# Nanobody substitutions against a DUF3572 domain-containing protein

The target was a DUF3572 domain-containing protein from Aurantimonas sp. CSK15Z-1.

Target sequence: MRRGGGEGDGEAEARAVARAILTWLAGEPDLLGRFLAISGARPDTLRGSVDDPGFLAGLVDFLMAHEPSLLAFCEATATPPERVVAAHYRLSGPAVDGS

Starting nanobody, numbered sequentially along the chain: EVQLLESGGGLVQPGGSLRLSCAASGRTSGTLIMAWFRQAPGKERELVSEILGPGFTNYADSVKGRFTISRDNSKNTLYLQMNSLKPEDTAVYYCNAYVLVSGPYVDYWGQGTLVTVSS

Predicted complex (target, then binder):
């Protein structure tokens, strides 16, 4: 993931990565259940949550916390791991150098 | 593109049962949620039930305990078992899939199947 351009470009790319994680988790029942339990998210709020920055950041954080799951996601979706790392920095707060 | 085809609608007396089916085809990878919505004449389309992944479900209060959503992934088919039907359940029932497409999620809809509950 490239840093650069407008905030919208980098943030949109980061949100797309987070949503890809959620969609992949939907096919991973054990991991999905763990994410829902940790995040406190309920299935009935999920359609609204896919636009929530905190929820999306939580998805990326969840995957980053366990390297085998991160690598499984990246392989299954042909996503370079560096795109997930970039999404983590974009979604976890303001774009302040020092990340 | 996802195609959804509903079946199983019909006329039934109050207290009766129907089972709706929705066959999904096309690019169904990327599906996050499958759902049933309904629309009664002159009313807005409303969520009836939804299923996330292999078995996380949600139901509208008006159908809890009477309707059961389920999914057979081997057949790419979504079901709605409707028991103890009431006249207020009369509506066109739509199958919905909420699918990730290049970044945003997109709703796909079937053509609908009419359920009429009348004495």
């Amino acid at each position: 993931m490239r840093r650069g351009g407008g905030e919208g470009d980098g943030e949109a790319e980061a949100r797309a990565v987070a949503r890809a994680i959620l969609t992949w988790l939907a096919g991973e029942p054990d991991l999905l259940g763990r994410f829902l339990a940790i995040s406190g998210a309920r299935p009935d709020t999920l359609r609204g949550s896919v636009d929530d920055p905190g929820f999306l950041a939580g998805l990326v954080d969840f995957l980053m916390a366990h390297e085998p799951s991160l690598l499984a996601f990246c392989e299954a979706t042909a996503t370079p791991p560096e795109r997930v790392v970039a999404a983590h920095y974009r979604l976890s707060g303001p774009a302040v150098d020092g990340s | 593109e996802v195609q959804l085809l509903e079946s199983g609608g019909g006329l039934v007396q109050p207290g009766g049962s129907l089972r709706l089916s929705c066959a999904a085809s096309g690019r169904t990878s990327g599906t996050l949620i499958m759902a049933w919505f309904r629309q009664a004449p002159g009313k807005e389309r409303e969520l009836v039930s939804e299923i996330l992944g292999p078995g996380f479900t949600n139901y509208a209060d008006s159908v809890k305990g009477r309707f059961t959503i389920s999914r057979d992934n081997s057949k790419n088919t979504l079901y709605l078992q409707m028991n103890s039907l009431k006249p207020e359940d009369t509506a066109v029932y739509y199958c919905n899939a909420y699918v990730l497409v290049s970044g945003p999620y997109v709703d796909y809809w079937g053509q609908g199947t009419l359920v009429t509950v009348s004495s």

All structures and binding outcomes here were computed, and none was measured experimentally.

## CDR2 and its partner loops

Trial 1. Modeling suggested that, with G30D and P54L, the binder gained affinity for the target. Binder position 30 only grazed target Thr23, before and after. In CDR2, Pro54 had rested on target Pro29, whereas Leu54 just brushed target Ala26. These contacts did not explain the gain. The variant became the baseline, the design on which further substitutions were made.

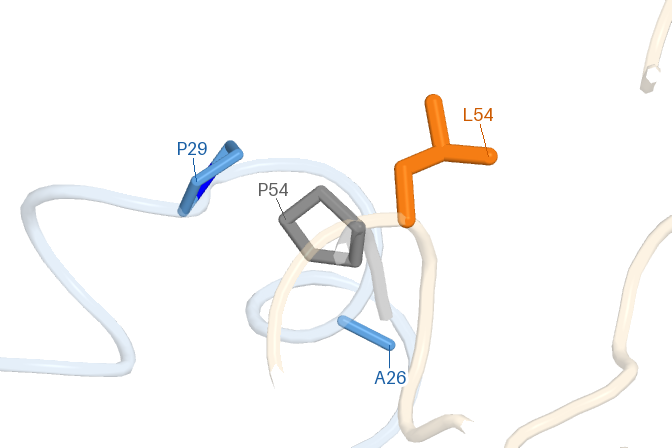
P54L beside target Ala26 and Pro29, with the old side chain in gray, the new one in orange and target residues in blue. Here and below, any dashes link polar atoms that lie close in one sampled model; the text counts only contacts that most of the models share.

Trial 2. Predicted binding by the E50Y/L100D variant trailed far behind that of the baseline. Binder Glu50 had formed a salt bridge with target Arg47, and Leu100 in CDR3 had lain against target Arg19 and Ala20. The variant could not be placed reliably. Losing the charge pair, the nonpolar packing or both may have been responsible. Neither substitution was kept.

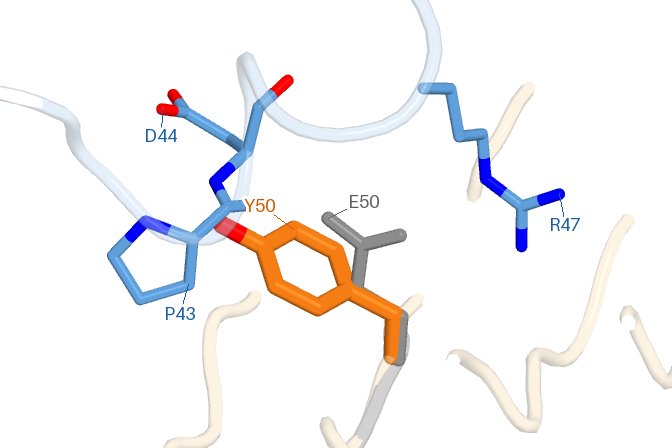
E50Y overlaid on the baseline pose, near target Pro43, Asp44 and Arg47.

Trial 3. Looked at D30G with L54R. Predicted call: little change in binding. Binder Gly30 skimmed target Thr23 as the aspartate had, while Arg54 traded a faint touch on target Ala26 for packing against Pro29. Both binder positions appeared tolerant, and the baseline stood.

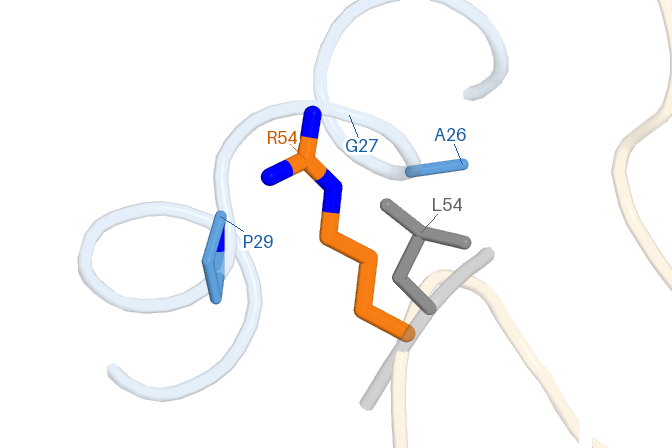
L54R with target Ala26, Gly27 and Pro29.

Trial 4. Modeling suggested that, with L52V and F56E, the binder roughly retained its affinity. Its smaller Val52 still reached target Leu32, Pro43 and Leu46. Binder Glu56 kept the ring's contacts with target Leu36 and Pro43 but lost Leu32 and Gly33. A new hydrogen bond between the backbones of binder Leu54 and target Ala26 may have offset that loss. The pair was not adopted.

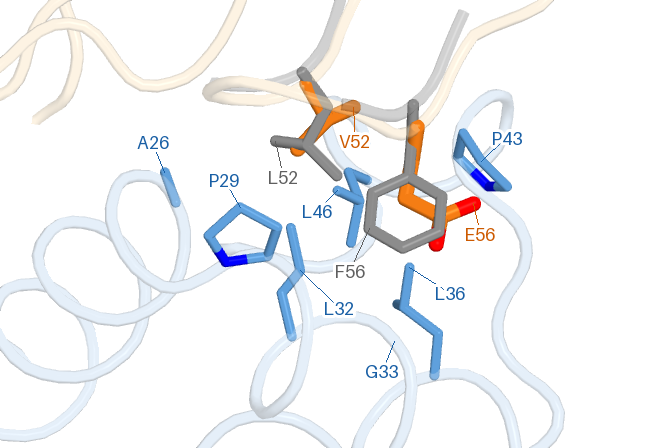
L52V and F56E among target Leu32, Gly33, Leu36, Pro43 and Leu46.

## Around target Asp44 and Arg47

Trial 5. Computed binding by the I33F/Y98H variant fell far below that of the baseline. In CDR1, Phe33 kept the isoleucine's contact with target Arg47 and added Leu46. In CDR3, Tyr98 had packed against target Arg47 and Val50, which His98 scarcely reached. Binder Phe37 also lost target Arg47, and binder Phe56 lost target Gly33, although the backbone bond seen in trial 4 reappeared. Looser packing around the arginine was a plausible cause, and the variant was dropped.

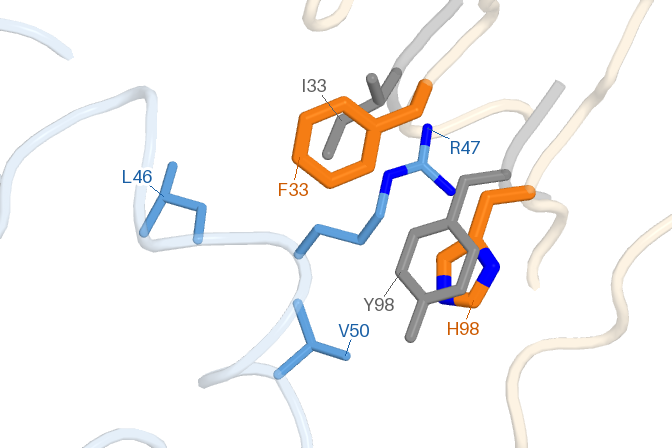
I33F and Y98H beside target Leu46, Arg47 and Val50.

Trial 6. Looked at N96R with P104L. Predicted call: much weaker binding. In CDR3, Asn96 had hydrogen-bonded to target Arg47, and Pro104 had only brushed target Arg19. No dependable pose emerged, but a long, positive side chain at 96 could have crowded and repelled target Arg47. The baseline was unchanged.

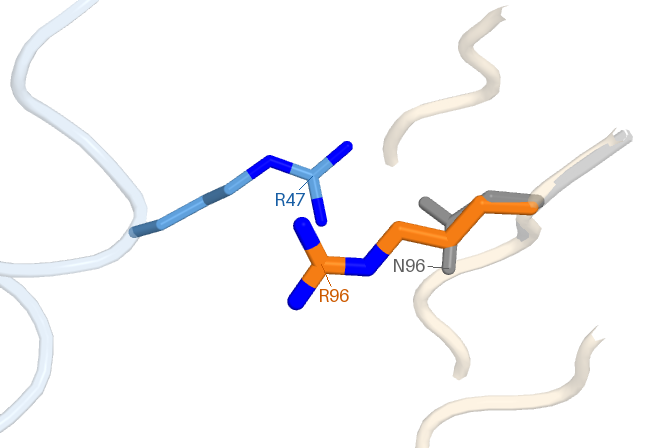
N96R superimposed on the baseline pose, next to target Arg47.

Trial 7. Modeling suggested that N58S and S102G together raised the binder's affinity. Binder Asn58 had leaned on target Asp44, which Ser58 hardly touched. Binder position 102 made no lasting contact in either form, and Tyr98 lost its packing on target Val50. The contacts offered no reason for the improvement. Both substitutions joined the baseline.

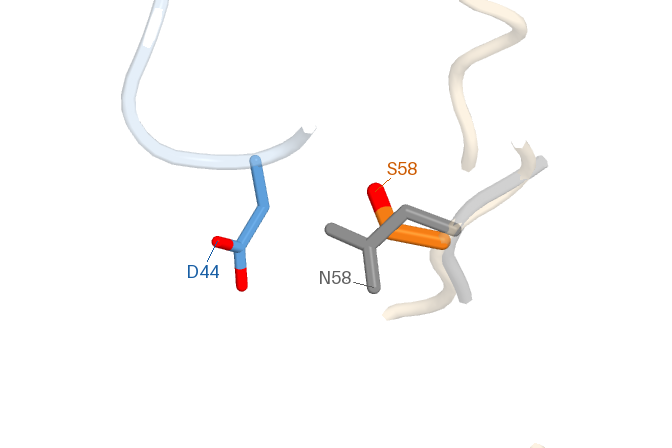
N58S next to target Asp44.

## Along the target from Arg19 to Pro29

Trial 8. Predicted binding by the G53M/Y105V variant was far weaker than the baseline's. Binder Tyr105 had hydrogen-bonded to target Thr23 and the Arg19 backbone while packing on Arg19 and Val50. Valine lacks both the reach and the hydroxyl for that role. Binder Gly53 had lightly touched target Ala26, perhaps leaving little room for methionine. Without a reliable pose, both explanations remained inferences. The pair was discarded.

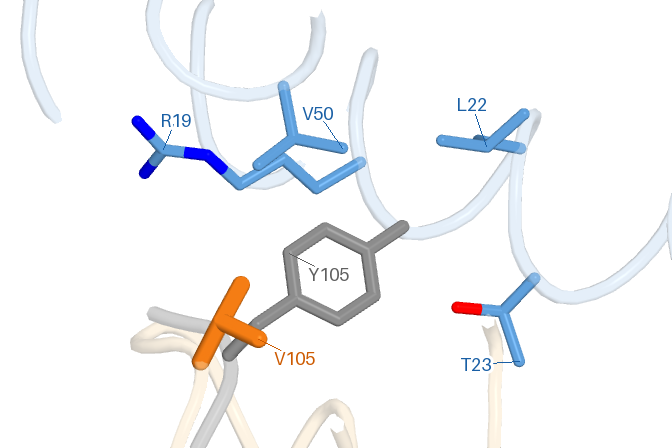
Y105V with target Arg19, Leu22, Thr23 and Val50.

Trial 9. Looked at L54I with N96G. Predicted call: sharply reduced binding. Binder Leu54, by now resting on target Gly27 and Pro29, was exchanged for an isomer, while glycine removed the amide that bonded to target Arg47. The variant's placement was uncertain. Earlier tolerance at position 54 made N96G the likelier cause, though it was not tested alone. The baseline stayed.

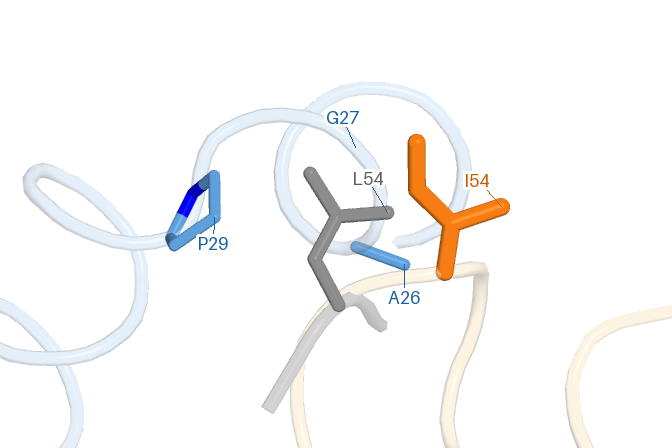
L54I near target Ala26, Gly27 and Pro29.

Trial 10. Modeling suggested that, with N96E and G103D, the binder lost affinity. Its Glu96 replaced the hydrogen bond to target Arg47 with a salt bridge. Its Asp103 formed a salt bridge with target Arg19 in place of glycine's backbone hydrogen bond. Binder Leu32 and Leu52 also picked up target Leu46 and Leu36, respectively. The new charge pairs may not have repaid the cost of stripping water from the carboxylates. Neither substitution was retained.

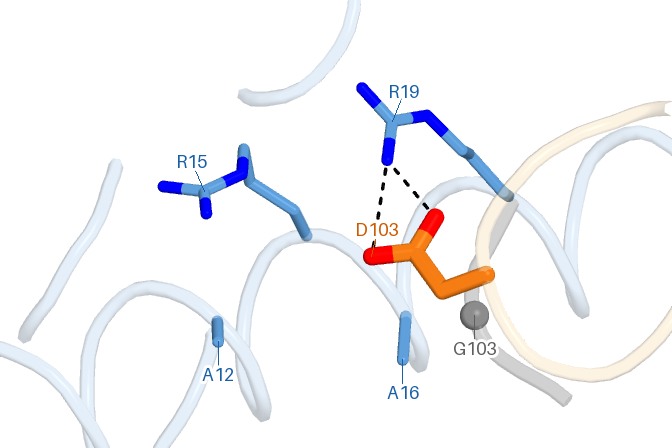
G103D facing target Ala12, Arg15, Ala16 and Arg19.

Trial 11. Predicted binding by the G55V/P104R variant surpassed that of the baseline. Binder Val55 made a light contact with target Pro29, where glycine had made no steady one. Binder Arg104 reached a salt bridge with target Asp51, despite lying near the like-charged Arg19 that proline had grazed. Binder Leu52 also gained target Leu36. The salt bridge may have helped, but its share could not be isolated. Both substitutions were carried forward.

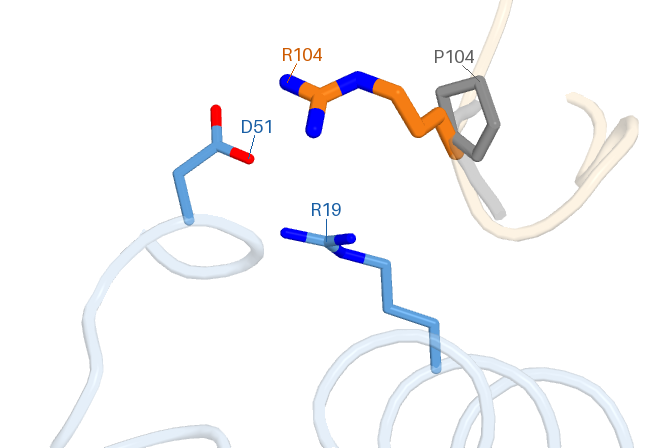
P104R with target Arg19 and Asp51.

## CDR1 and the facing helices

Trial 12. Looked at D30F with I33R. Predicted call: a large loss of binding. Binder Asp30 had only skimmed target Thr23, while Ile33 had packed against target Arg47. No trustworthy pose was found. Arginine at 33 could have repelled the target's arginine, and the bulky ring at 30 may have fitted poorly. The variant was set aside.

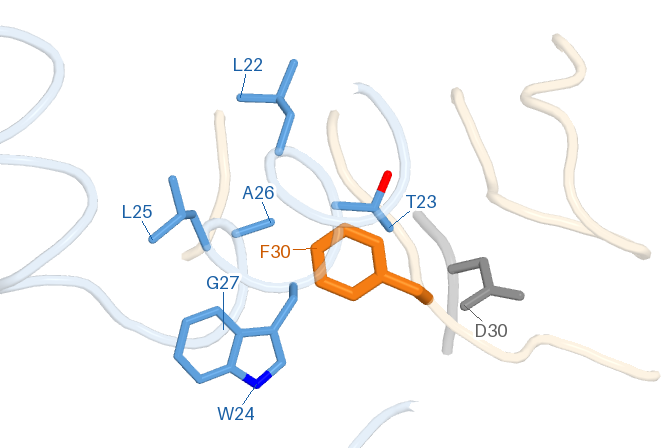
D30F laid over the baseline pose, beside target Leu22 through Gly27.

Trial 13. Modeling suggested that L32F with G103K lowered the binder's affinity. Binder Phe32 kept target Leu22 and added Leu46. Binder Lys103 preserved the backbone bond to target Arg19, packed on Ala16 and formed a salt bridge with Glu13. However, binder Leu52 lost target Leu36, and binder Leu54 lost target Gly27 and Pro29. The larger side chains may have shifted the binder at CDR2's expense. The baseline held.

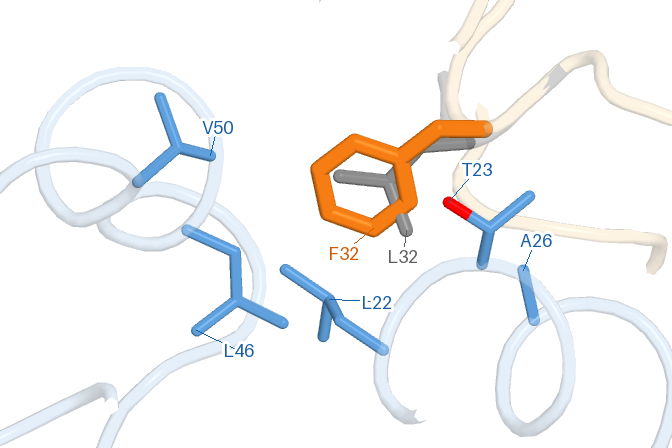
L32F among target Leu22, Thr23, Ala26, Leu46 and Val50.

## The aromatic positions of CDR2 and CDR3

Trial 14. Modeled binding by the V55I/Y98L variant resembled that of the baseline. Binder Ile55 settled more fully on target Pro29 than valine had, while Leu98 kept only a trace of the tyrosine's packing on target Arg47. Binder Leu52 lost target Leu36. Gains and losses may have balanced, and a ring at 98 did not seem essential. The pair was not taken forward.

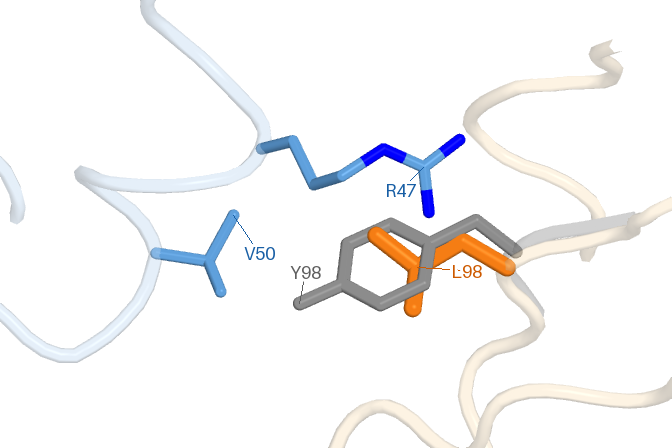
Y98L beside target Arg47 and Val50.

Trial 15. Looked at L54S with F56Y. Predicted call: binding about the same. Binder Ser54 gave up target Gly27 and Pro29 for a glancing contact with Ala26. Binder Tyr56 still covered target Pro29, Leu32, Gly33 and Leu36, losing Pro43 but hydrogen-bonding to the backbones of Pro29 and Gly33. The new bonds may have compensated for the lost packing. The baseline was retained.

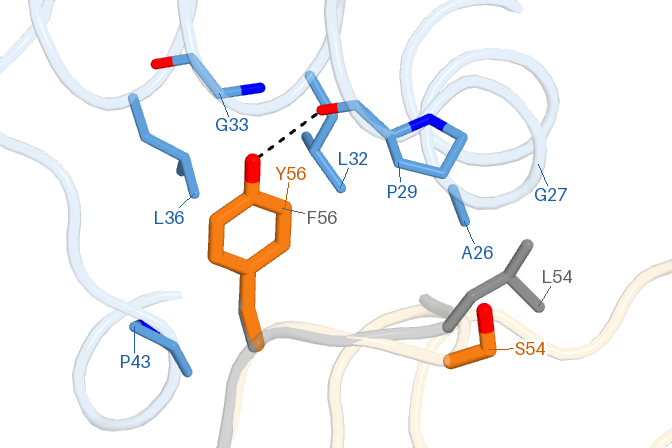
L54S and F56Y with target Ala26, Gly27, Pro29, Leu32, Gly33, Leu36 and Pro43.

Trial 16. Modeling suggested that, with E50Y and Y105D, the binder lost much of its affinity. Binder Tyr50 packed on target Pro43 and Asp44 and bonded to their backbones, but the salt bridge to Arg47 was gone. Binder Asp105 barely reached target Arg19 and Val50, losing the tyrosine's hydrogen bonds and its contact with Leu22. Binder Ile33 and Phe37 also came off target Arg47, and binder Leu52 off target Leu36. Disruption at either substituted site could have explained the drop, and the variant was rejected.

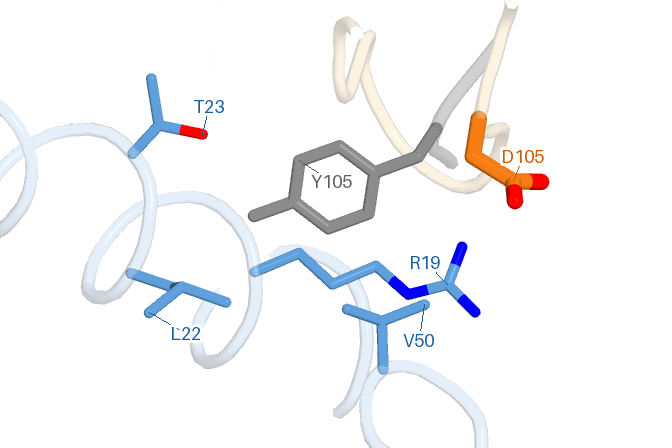
Y105D facing target Arg19, Leu22, Thr23 and Val50.

## The whole interface

The best design came from trial 11 and carried G30D, P54L, G55V, N58S, S102G and P104R. It was predicted to bind far better than the starting nanobody, with a confidently modeled interface.

Final sequence: EVQLLESGGGLVQPGGSLRLSCAASGRTSDTLIMAWFRQAPGKERELVSEILGLVFTSYADSVKGRFTISRDNSKNTLYLQMNSLKPEDTAVYYCNAYVLVGGRYVDYWGQGTLVTVSS

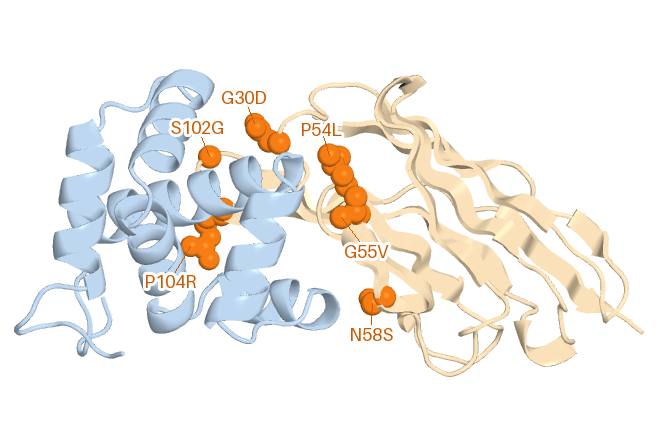
The final complex, with the target in pale blue, the binder in pale orange and side chains that differ from the start as orange spheres.

Because substitutions came in pairs, preferences at single positions remained inferences. The predictions favored enclosing target Arg47 with the binder's acidic Glu50 and Asp107, neutral Asn96, and packing from Ile33, Phe37 and Tyr98. Along the target's Arg19 helix, they favored binder leucines at 32 and 100, glycine at 103, and a tyrosine at 105 that both packed and hydrogen-bonded, with Arg104 reaching out to target Asp51. Nonpolar binder residues 52, 54 and 56 covered the target patch around Pro29, Leu32, Leu36 and Pro43, although this region also tolerated smaller or polar replacements.

The predictions disfavored variants that replaced binder Glu50, Asn96 or Tyr105, put a ring or positive charge at 33, or introduced charge at 100 or 103. They favored preserving the contacts around target Arg47 and Arg19 over simply adding salt bridges or bulk.